# Nanobody substitutions against a Lactobacillus Txe/YoeB toxin

This site posed a mixed chemical problem: a binder had to cover aromatic and aliphatic side chains on a helix, accommodate the charged groups around them, and meet the polar backbone of a neighbouring strand. The target was a Txe/YoeB family addiction module toxin from Lactobacillus, possibly a single domain of it. All structures and outcomes were inferred from computed predictions, and none was measured.

Target sequence: MDLIWTDRAWNEYLTWYSKGESKIVKRINKLIEDIKRHPYTGIGRPEGMQKDSQHRWARRVTHSDRLVYCIEDHRLVIYSCMTHYEGFKNDK

Starting nanobody: QVQLVESGGGLVQAGGSLRLSCVVSGSIFEYSHLGWYRQAPGKQRELVAAISRKGFIAYVDSVKGRFTISKDNAKKTVYLQMNSLKPEDTADYFCNLNPSYRGYPEVWGQGTQVTVSS

The predicted pose of the binder on its target:
Amino acid sequence: MDLIWTDRAWNEYLTWYSKGESKIVKRINKLIEDIKRHPYTGIGRPEGMQKDSQHRWARRVTHSDRLVYCIEDHRLVIYSCMTHYEGFKNDK
Amino acid sequence: QVQLVESGGGLVQAGGSLRLSCVVSGSIFEYSHLGWYRQAPGKQRELVAAISRKGFIAYVDSVKGRFTISKDNAKKTVYLQMNSLKPEDTADYFCNLNPSYRGYPEVWGQGTQVTVSS
């Protein structure tokens, strides 16, 4: 399954590296590999995002951070991997 | 069709230097995230250095201060300058291109082996 990083997701991923958060980076990598095997089940409490027109899903990165993704045309699209939902509550 | 060709790997003594190059065919180079990954036998592939399409650069902690990623848009080439090499840097090194557009999948090179002897 091919992997696509949006600009936001890639910048957040690189920000985890810049902060020296090696455990968080390893967690994200593990989640991505798990999603490729079974997109809607597995580690990180997979959860469909309610009222999301793009049918996005989330997995837990930390207590407050989520890996947000969807599957499109047999490709894994990563939308974000750091939770900064300024006024955005519909992703619960 | 996008292809990535790595070169510059080899055998080097600890403390030495190598410069990896990755030439990208096609016009998507400037609109893509570029990265160098490495994989040692029996280990998962890991990102070593990256440059986002807008120029943000990051490194894994173990190579900070020793490795430098750069790119040349005119030559459609991304580089990894590796200084002060350690045996722990021994791995296959892979170039990666991620165009961040839904119509374009990520692309990998075939890899170039770096072996650092003590």

Numbering runs sequentially along each chain and follows no antibody scheme. Every substitution was made in the nanobody, and each variant was built from and compared with the incumbent, the best design up to that point.

In the starting model, the nanobody's framework and CDR2 covered target Trp10, Tyr13, Leu14 and Tyr17 on the helix. CDR3 lay along target Asp2, Leu3 and Trp5 and reached Glu72, Arg75 and Tyr79. All three CDRs met target Asp7.

## Asn98→Gly + Arg102→His + Pro105→Ala

These CDR3 substitutions, when placed in the incumbent, shifted predicted binding unfavorably. Asn98 had hydrogen-bonded to the backbone of target Trp5, Arg102 had formed a salt bridge with target Glu72 and bonded to Arg75 and Tyr79, and Pro105 had rested on target Asp2. The variant had no reliable pose. Histidine, shorter and mostly neutral, would be a poor salt-bridge partner, but no single change could be blamed.

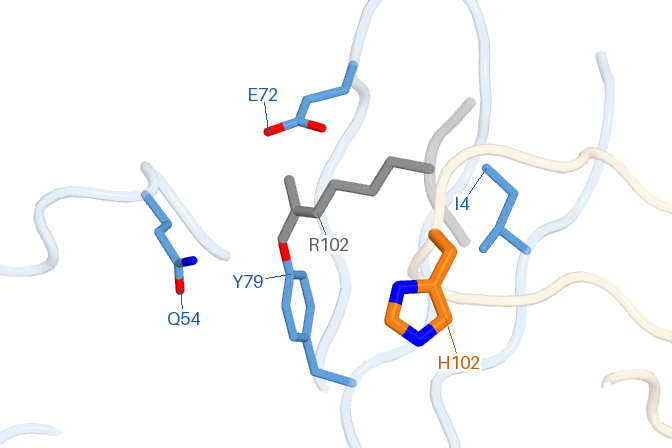
Arg102→His overlaid on the earlier design's pose near target Ile4, Gln54, Glu72 and Tyr79, with the old side chain gray, the new one orange and target residues blue. Dashes in these pictures mark polar contacts in a single prediction; a bond that most other predictions lack is treated as absent in the text.

## His33→Val

A first look at His33→Val suggested that it badly hurt predicted binding. In CDR1, His33 had hydrogen-bonded to target Asp7 and packed against it and Trp10. With valine, the model could not place the nanobody with confidence. A branched, nonpolar side chain may have been a poor neighbour for the carboxylate.

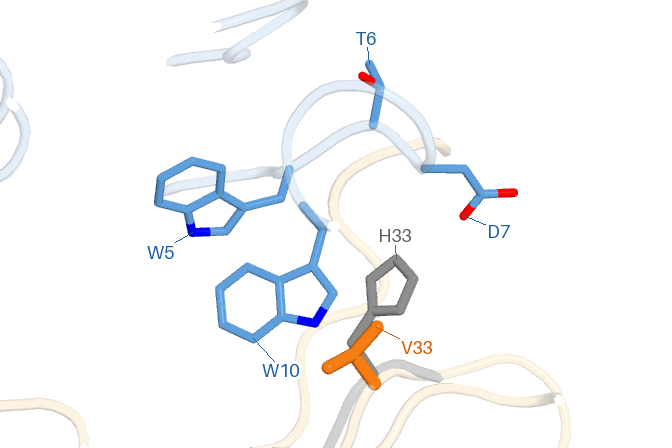
His33→Val overlaid on the earlier design's pose, with target Trp5, Thr6, Asp7 and Trp10.

## Pro105→Asn

Set against the target, Pro105→Asn gave essentially no change in predicted affinity. The CDR3 proline had packed on target Asp2, whereas asparagine only grazed Asp2, Ile4 and Arg75. Neither the ring nor its contact seemed essential, and the starting design remained the incumbent.

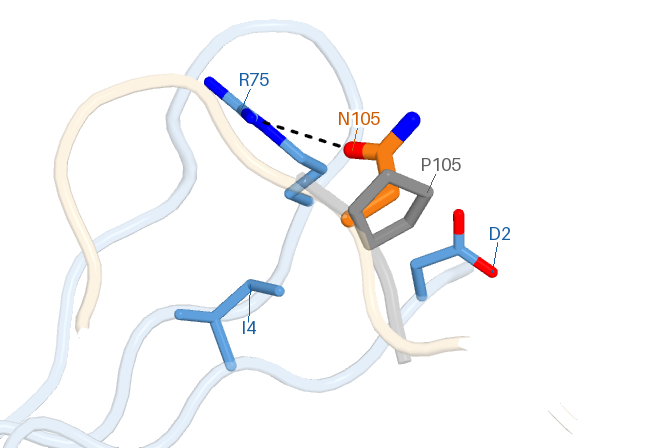
Pro105→Asn beside target Asp2, Ile4 and Arg75.

## His33→Lys + Ser52→Leu + Gly103→Glu

This variant was predicted to bind far less avidly than the incumbent. It gave up the contacts of His33 with target Asp7 and Trp10. Ser52 in CDR2 had only brushed target Trp10, Asn11 and Leu14, and Gly103 in CDR3 had brushed target Arg75. No dependable pose emerged. Larger side chains at 33 and 52 may have crowded the helix, though the three effects could not be separated.

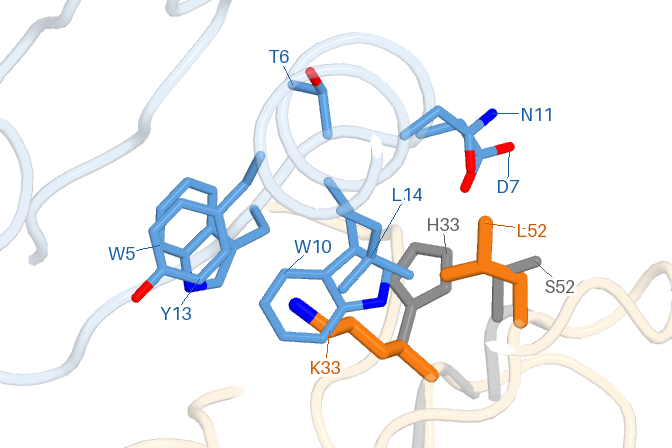
His33→Lys and Ser52→Leu overlaid on the earlier design's pose, with target residues including Asp7, Trp10, Asn11 and Leu14.

## Phe56→Arg + Tyr101→Thr

Against the incumbent, this pair held a large advantage in predicted binding and was carried forward. Phe56 in CDR2 had simply packed on target Leu14. Arginine kept that contact, added packing on Thr15, and hydrogen-bonded to the target's Asn11, Thr15 and Ser18, including the Asn11 backbone. Its aliphatic stem and polar tip plausibly suited a helix face where a leucine sat among polar residues.

In CDR3, Thr101 merely skimmed target Ile4, as the tyrosine had, while Ser100 gained packing on target Asp7. The contacts pointed to Arg56, but neither substitution was tested alone.

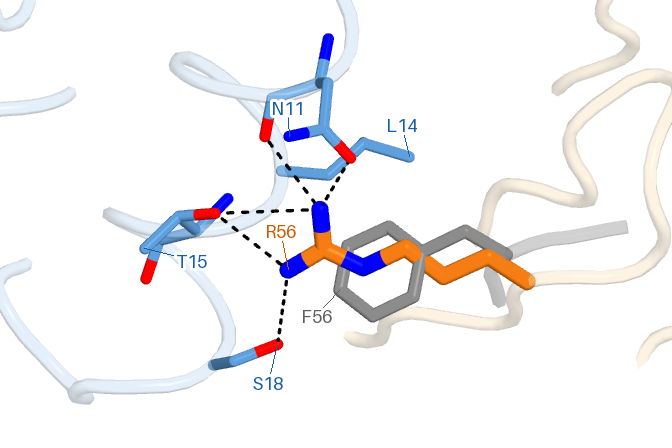
Phe56→Arg with target Asn11, Leu14, Thr15 and Ser18.

## Ser100→Gly

Placed in the new incumbent, Ser100→Gly left predicted binding about where it was and was not kept. The serine had hydrogen-bonded to target Asp7 and the Trp5 backbone and had packed on Thr6 and Asp7. Glycine made only faint contact with these residues. The lost contacts did not explain the tie, which suggested that the hydroxyl contributed little on balance.

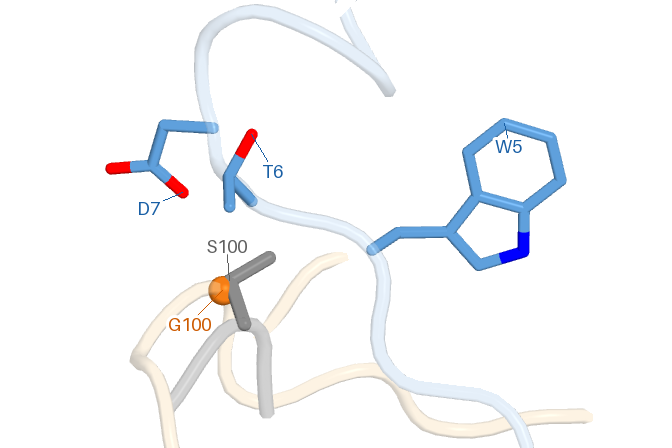
Ser100→Gly beside target Trp5, Thr6 and Asp7.

## Arg53→Lys + Glu106→Tyr

On a quick comparison, this pair seemed to hurt predicted binding. Lys53 in CDR2 preserved the arginine's salt bridge to target Asp7. In CDR3, Tyr106 packed on target Leu3 and Trp5 but lacked the backbone-to-backbone hydrogen bond that Glu106 had made with Leu3. Elsewhere, Arg102 gained a backbone bond to target Arg75, and Arg56 lost its bond to target Ser18. The ring may have pushed CDR3 off the strand, although the paired change left this uncertain.

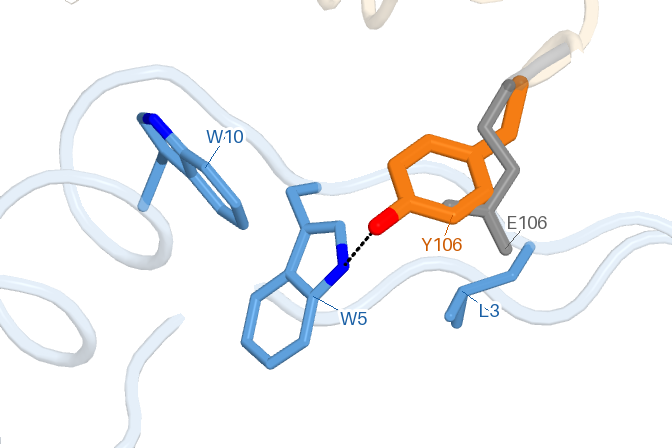
Glu106→Tyr with target Leu3, Trp5 and Trp10.

## Asn98→His

Modelled against the target, Asn98→His brought a loss in affinity. Asparagine had packed on target Trp5, and histidine reached Trp10 as well. However, Ser100 lost its hydrogen bond and packing with target Asp7, and Glu106 lost its backbone bond to target Leu3. Arg102 picked up a backbone bond to target Arg75. The larger ring probably unseated neighbouring parts of CDR3.

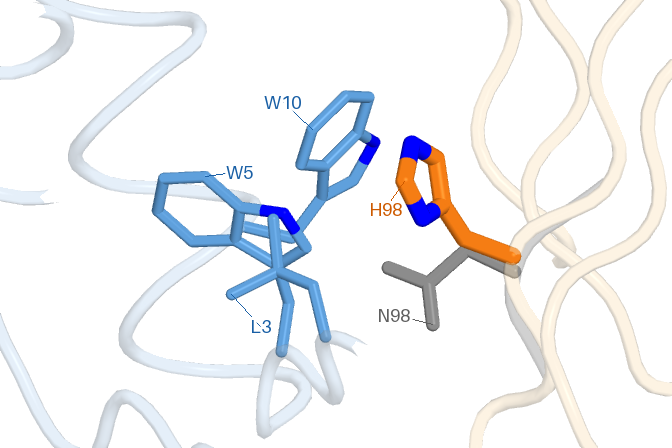
Asn98→His with target Leu3, Trp5 and Trp10.

## Tyr59→Val

The Tyr59→Val variant was expected to bind less avidly than the incumbent. This CDR2 tyrosine had only grazed target Tyr17, and valine made no lasting contact. The larger losses lay elsewhere: framework Leu47 stopped packing on target Trp10 and Tyr13, and Arg56 on target Thr15. Tyr59 may therefore have supported the nanobody surface that met the helix.

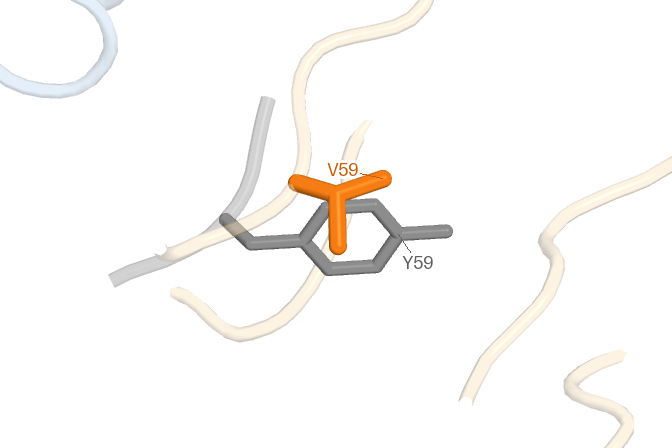
Tyr59→Val, with no target residue close enough to be drawn.

## His33→Asn

Between His33→Asn and the incumbent, the predicted binding advantage went to the variant, which was carried forward. Asparagine kept the packing on target Trp10 but lacked the histidine's hydrogen bond to Asp7, and Arg56 lost a bond to target Asn11. These contacts did not explain the gain. Together with the valine result, it suggested that a compact, neutral, polar side chain suited this spot, even without a direct bond to Asp7.

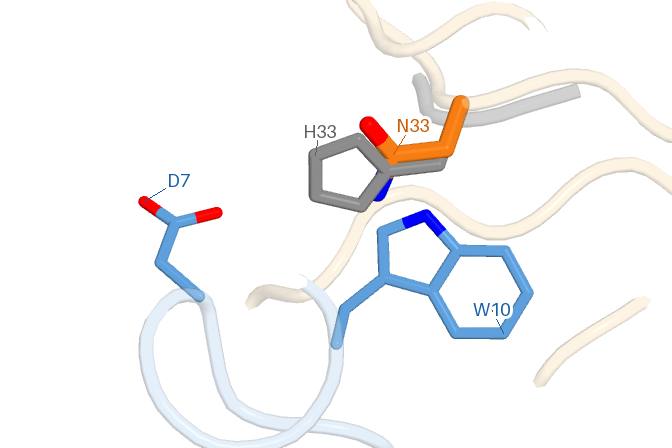
His33→Asn beside target Asp7 and Trp10.

## Arg53→Lys + Glu106→Trp

Introduced into the incumbent, this pair shifted predicted binding sharply for the worse. Lys53 kept the salt bridge to target Asp7 and also packed against it. Trp106 spread over target Leu3, Trp5 and Trp10 but, like tyrosine, lacked the backbone bond to Leu3.

Arg56 regained its bond to target Asn11, and Ser100 packed on target Thr6. In the framework, however, Gln44 lost contact with target Asn29, and Leu47 lost a backbone bond to target Tyr17. The bulky indole may have tilted the whole nanobody.

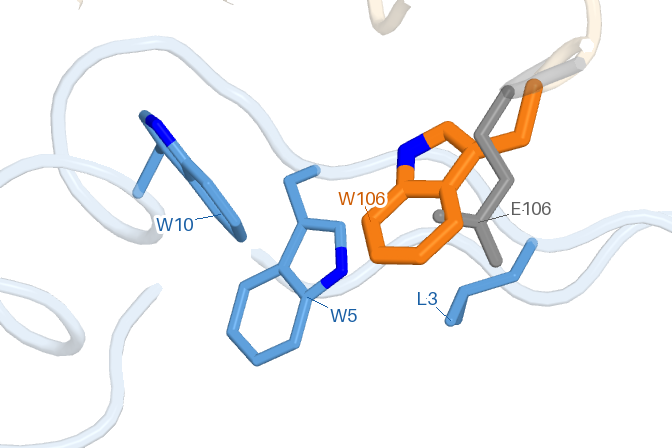
Glu106→Trp with target Leu3, Trp5 and Trp10.

## Tyr104→Phe

At a glance, Tyr104→Phe seemed neutral for predicted binding, and it was not kept. The CDR3 tyrosine had skimmed target Ile4, and phenylalanine skimmed Ile4 and Arg75. Ser100 gained a hydrogen bond to the backbone of target Trp5. The tyrosine hydroxyl apparently had little to do at this edge of the interface.

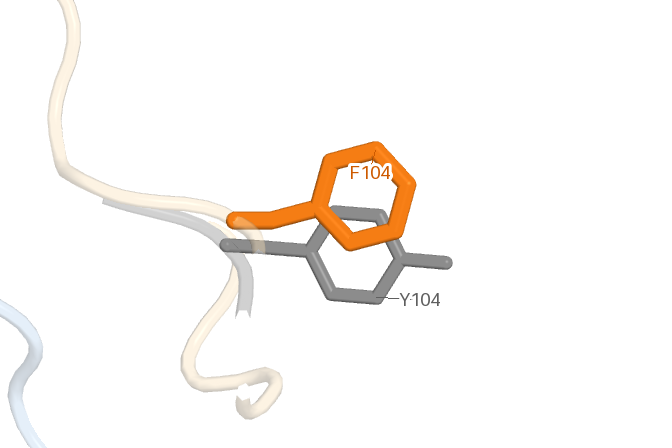
Tyr104→Phe, with no target residue near enough to appear.

## Arg53→Lys

Tested alone against the target, Arg53→Lys gave a gain in predicted affinity and entered the incumbent. Both side chains formed a salt bridge with target Asp7, and Thr101 now made a backbone-to-backbone hydrogen bond with target Trp5. The smaller charged tip of lysine may have let CDR3 settle closer. This result also implicated the aromatic residues at 106 in the earlier paired losses, most directly tryptophan, which had been tried on the same background.

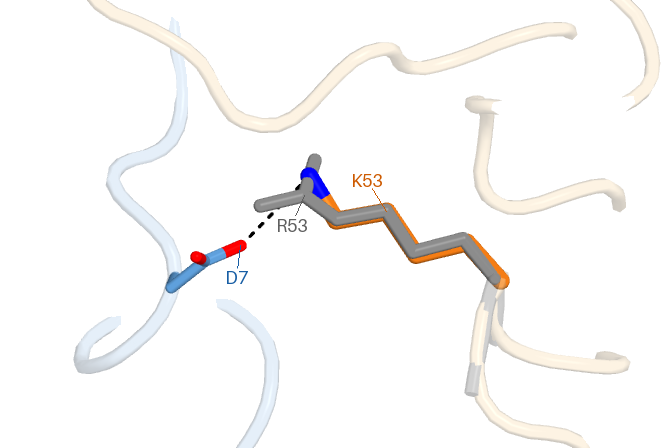
Arg53→Lys beside target Asp7.

## Pro99→Leu + Ser100→Gly + Tyr104→Phe

This CDR3 variant was predicted to bind more avidly than the incumbent and replaced it. Pro99 had made no stable target contact, and leucine just reached target Asp7. Gly100 retained the backbone-to-backbone bond with Asp7 while shedding the serine's other bond to it and its packing on Trp5 and Asp7. Phe104 still grazed target Ile4. Asn33 gained a hydrogen bond to target Asp7, and Thr101 lost its bond to target Trp5.

Ser100→Gly and Tyr104→Phe had each been neutral in earlier backgrounds. Replacing the rigid proline may have let the loop adjust, but that substitution was never isolated.

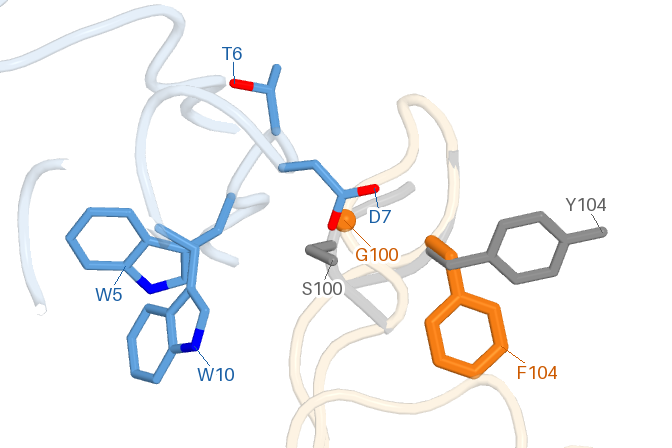
Ser100→Gly and Tyr104→Phe, with target Trp5, Thr6, Asp7 and Trp10.

## Gly103→Leu

Gly103→Leu and the incumbent were effectively tied in predicted binding, so glycine stayed. It had lightly touched target Ile4 and Arg75, while leucine brushed only Arg75. The added hydrophobic bulk apparently found nothing to fill.

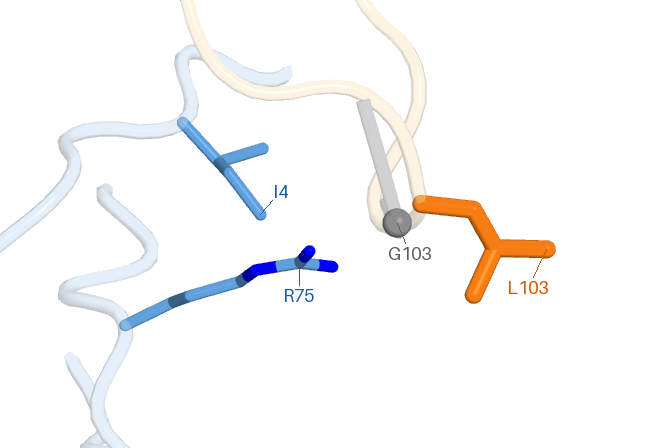
Gly103→Leu with target Ile4 and Arg75.

## Gly103→Asp

Placed in the same incumbent, Gly103→Asp left predicted binding essentially unchanged. Aspartate lost the faint contact with target Ile4 and only grazed Arg75. Despite their opposite charges, no salt bridge formed, perhaps because the side chain faced solvent.

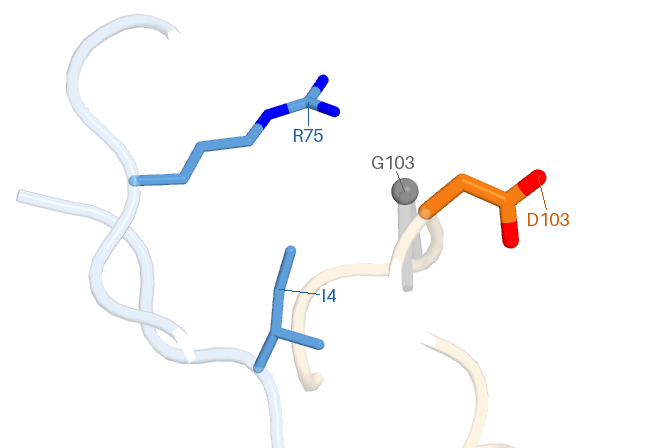
Gly103→Asp with target Ile4 and Arg75.

## Gly103→Val

A brief check of Gly103→Val suggested no real effect on predicted binding, and the incumbent stood. Valine touched target Ile4 and Arg75 as lightly as glycine had. Tolerance of even a β-branched residue implied that this position did not need glycine's flexibility.

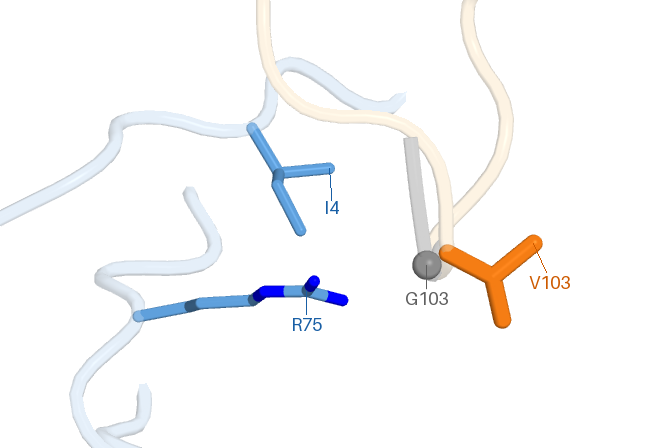
Gly103→Val with target Ile4 and Arg75.

## Lys53→Gly + Arg56→Glu + Asn98→Ile

Evaluated against the target, this variant showed a large loss in predicted affinity. Lys53 had supplied the salt bridge to target Asp7, Arg56 had bonded to the target's Asn11 backbone and Thr15 while covering Leu14, and Asn98 had packed on target Trp5. The model found no convincing pose. Removing two positive charges and adding a negative one near an acidic residue was a plausible cause, though Ile98 may also have contributed.

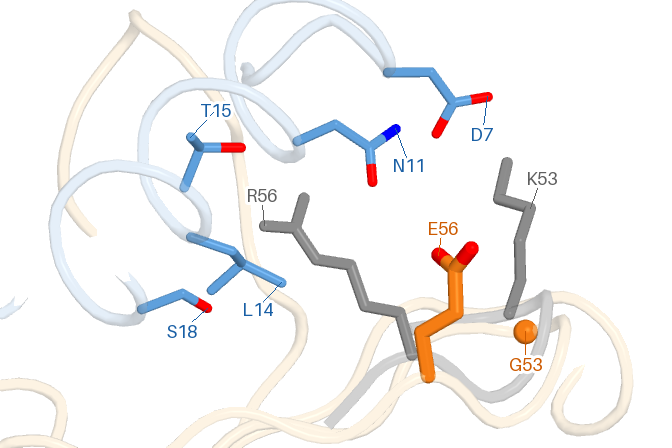
Arg56→Glu and Lys53→Gly overlaid on the earlier design's pose, with target Asp7, Asn11, Leu14, Thr15 and Ser18.

## Phe104→Leu + Glu106→Asp

This pair was expected to bind much less avidly than the incumbent. Leu104 skimmed target Ile4, as phenylalanine had. Asp106 kept the backbone bond to target Leu3 but lost the packing against it, so that bond alone did not secure a good outcome. Glutamate's extra methylene may have mattered, or the ring at 104 may have shaped CDR3. The small change in contacts did not account for so large a drop.

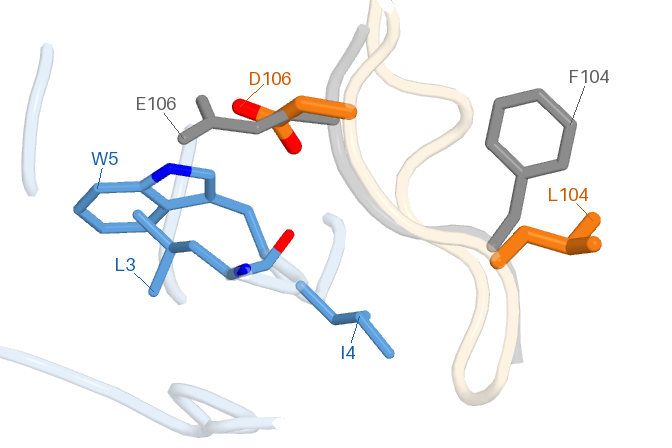
Glu106→Asp and Phe104→Leu, with target Leu3, Ile4 and Trp5.

## The final design and what the target favored

The best design combined His33→Asn + Arg53→Lys + Phe56→Arg + Pro99→Leu + Ser100→Gly + Tyr101→Thr + Tyr104→Phe. It was predicted to bind far better than the starting nanobody, with a confidently modelled interface.

Final nanobody: QVQLVESGGGLVQAGGSLRLSCVVSGSIFEYSNLGWYRQAPGKQRELVAAISKKGRIAYVDSVKGRFTISKDNAKKTVYLQMNSLKPEDTADYFCNLNLGTRGFPEVWGQGTQVTVSS

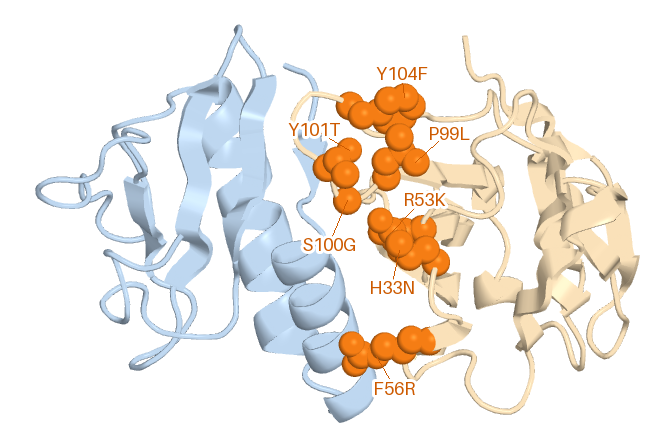
The whole final complex, with the target pale blue, the nanobody pale orange and side chains that differ from the start shown as orange spheres.

Around target Asp7, the predictions favored a compact polar residue at nanobody position 33, a positive charge at 53, with lysine ahead of arginine, and a backbone hydrogen bond from 100. On the helix, the favored design had Arg56 covering target Leu14 and bonding to Asn11 and Thr15. The small or aliphatic Leu47, Ala50, Ala58 and Val60, never varied, covered the hydrophobic patch formed by target Trp10, Tyr13, Leu14 and Tyr17.

Along the strands, the predictions favored keeping the modestly sized Asn98 against target Trp5, and Glu106 both packed on and backbone-bonded to target Leu3. Arg102 paired with target Glu72, although its importance was never tested alone. Positions 103 and 105 tolerated the single substitutions tried, and 104 accepted either tyrosine or phenylalanine.

The predictions argued against valine at 33 or 59, histidine at 98 and aromatic bulk at 106. On the evidence of combined changes only, they also disfavored stripping positive charge from CDR2, and shortening Glu106 while removing the ring at 104. Extra packing tended not to pay when it came at the cost of the backbone bond to the target's strand.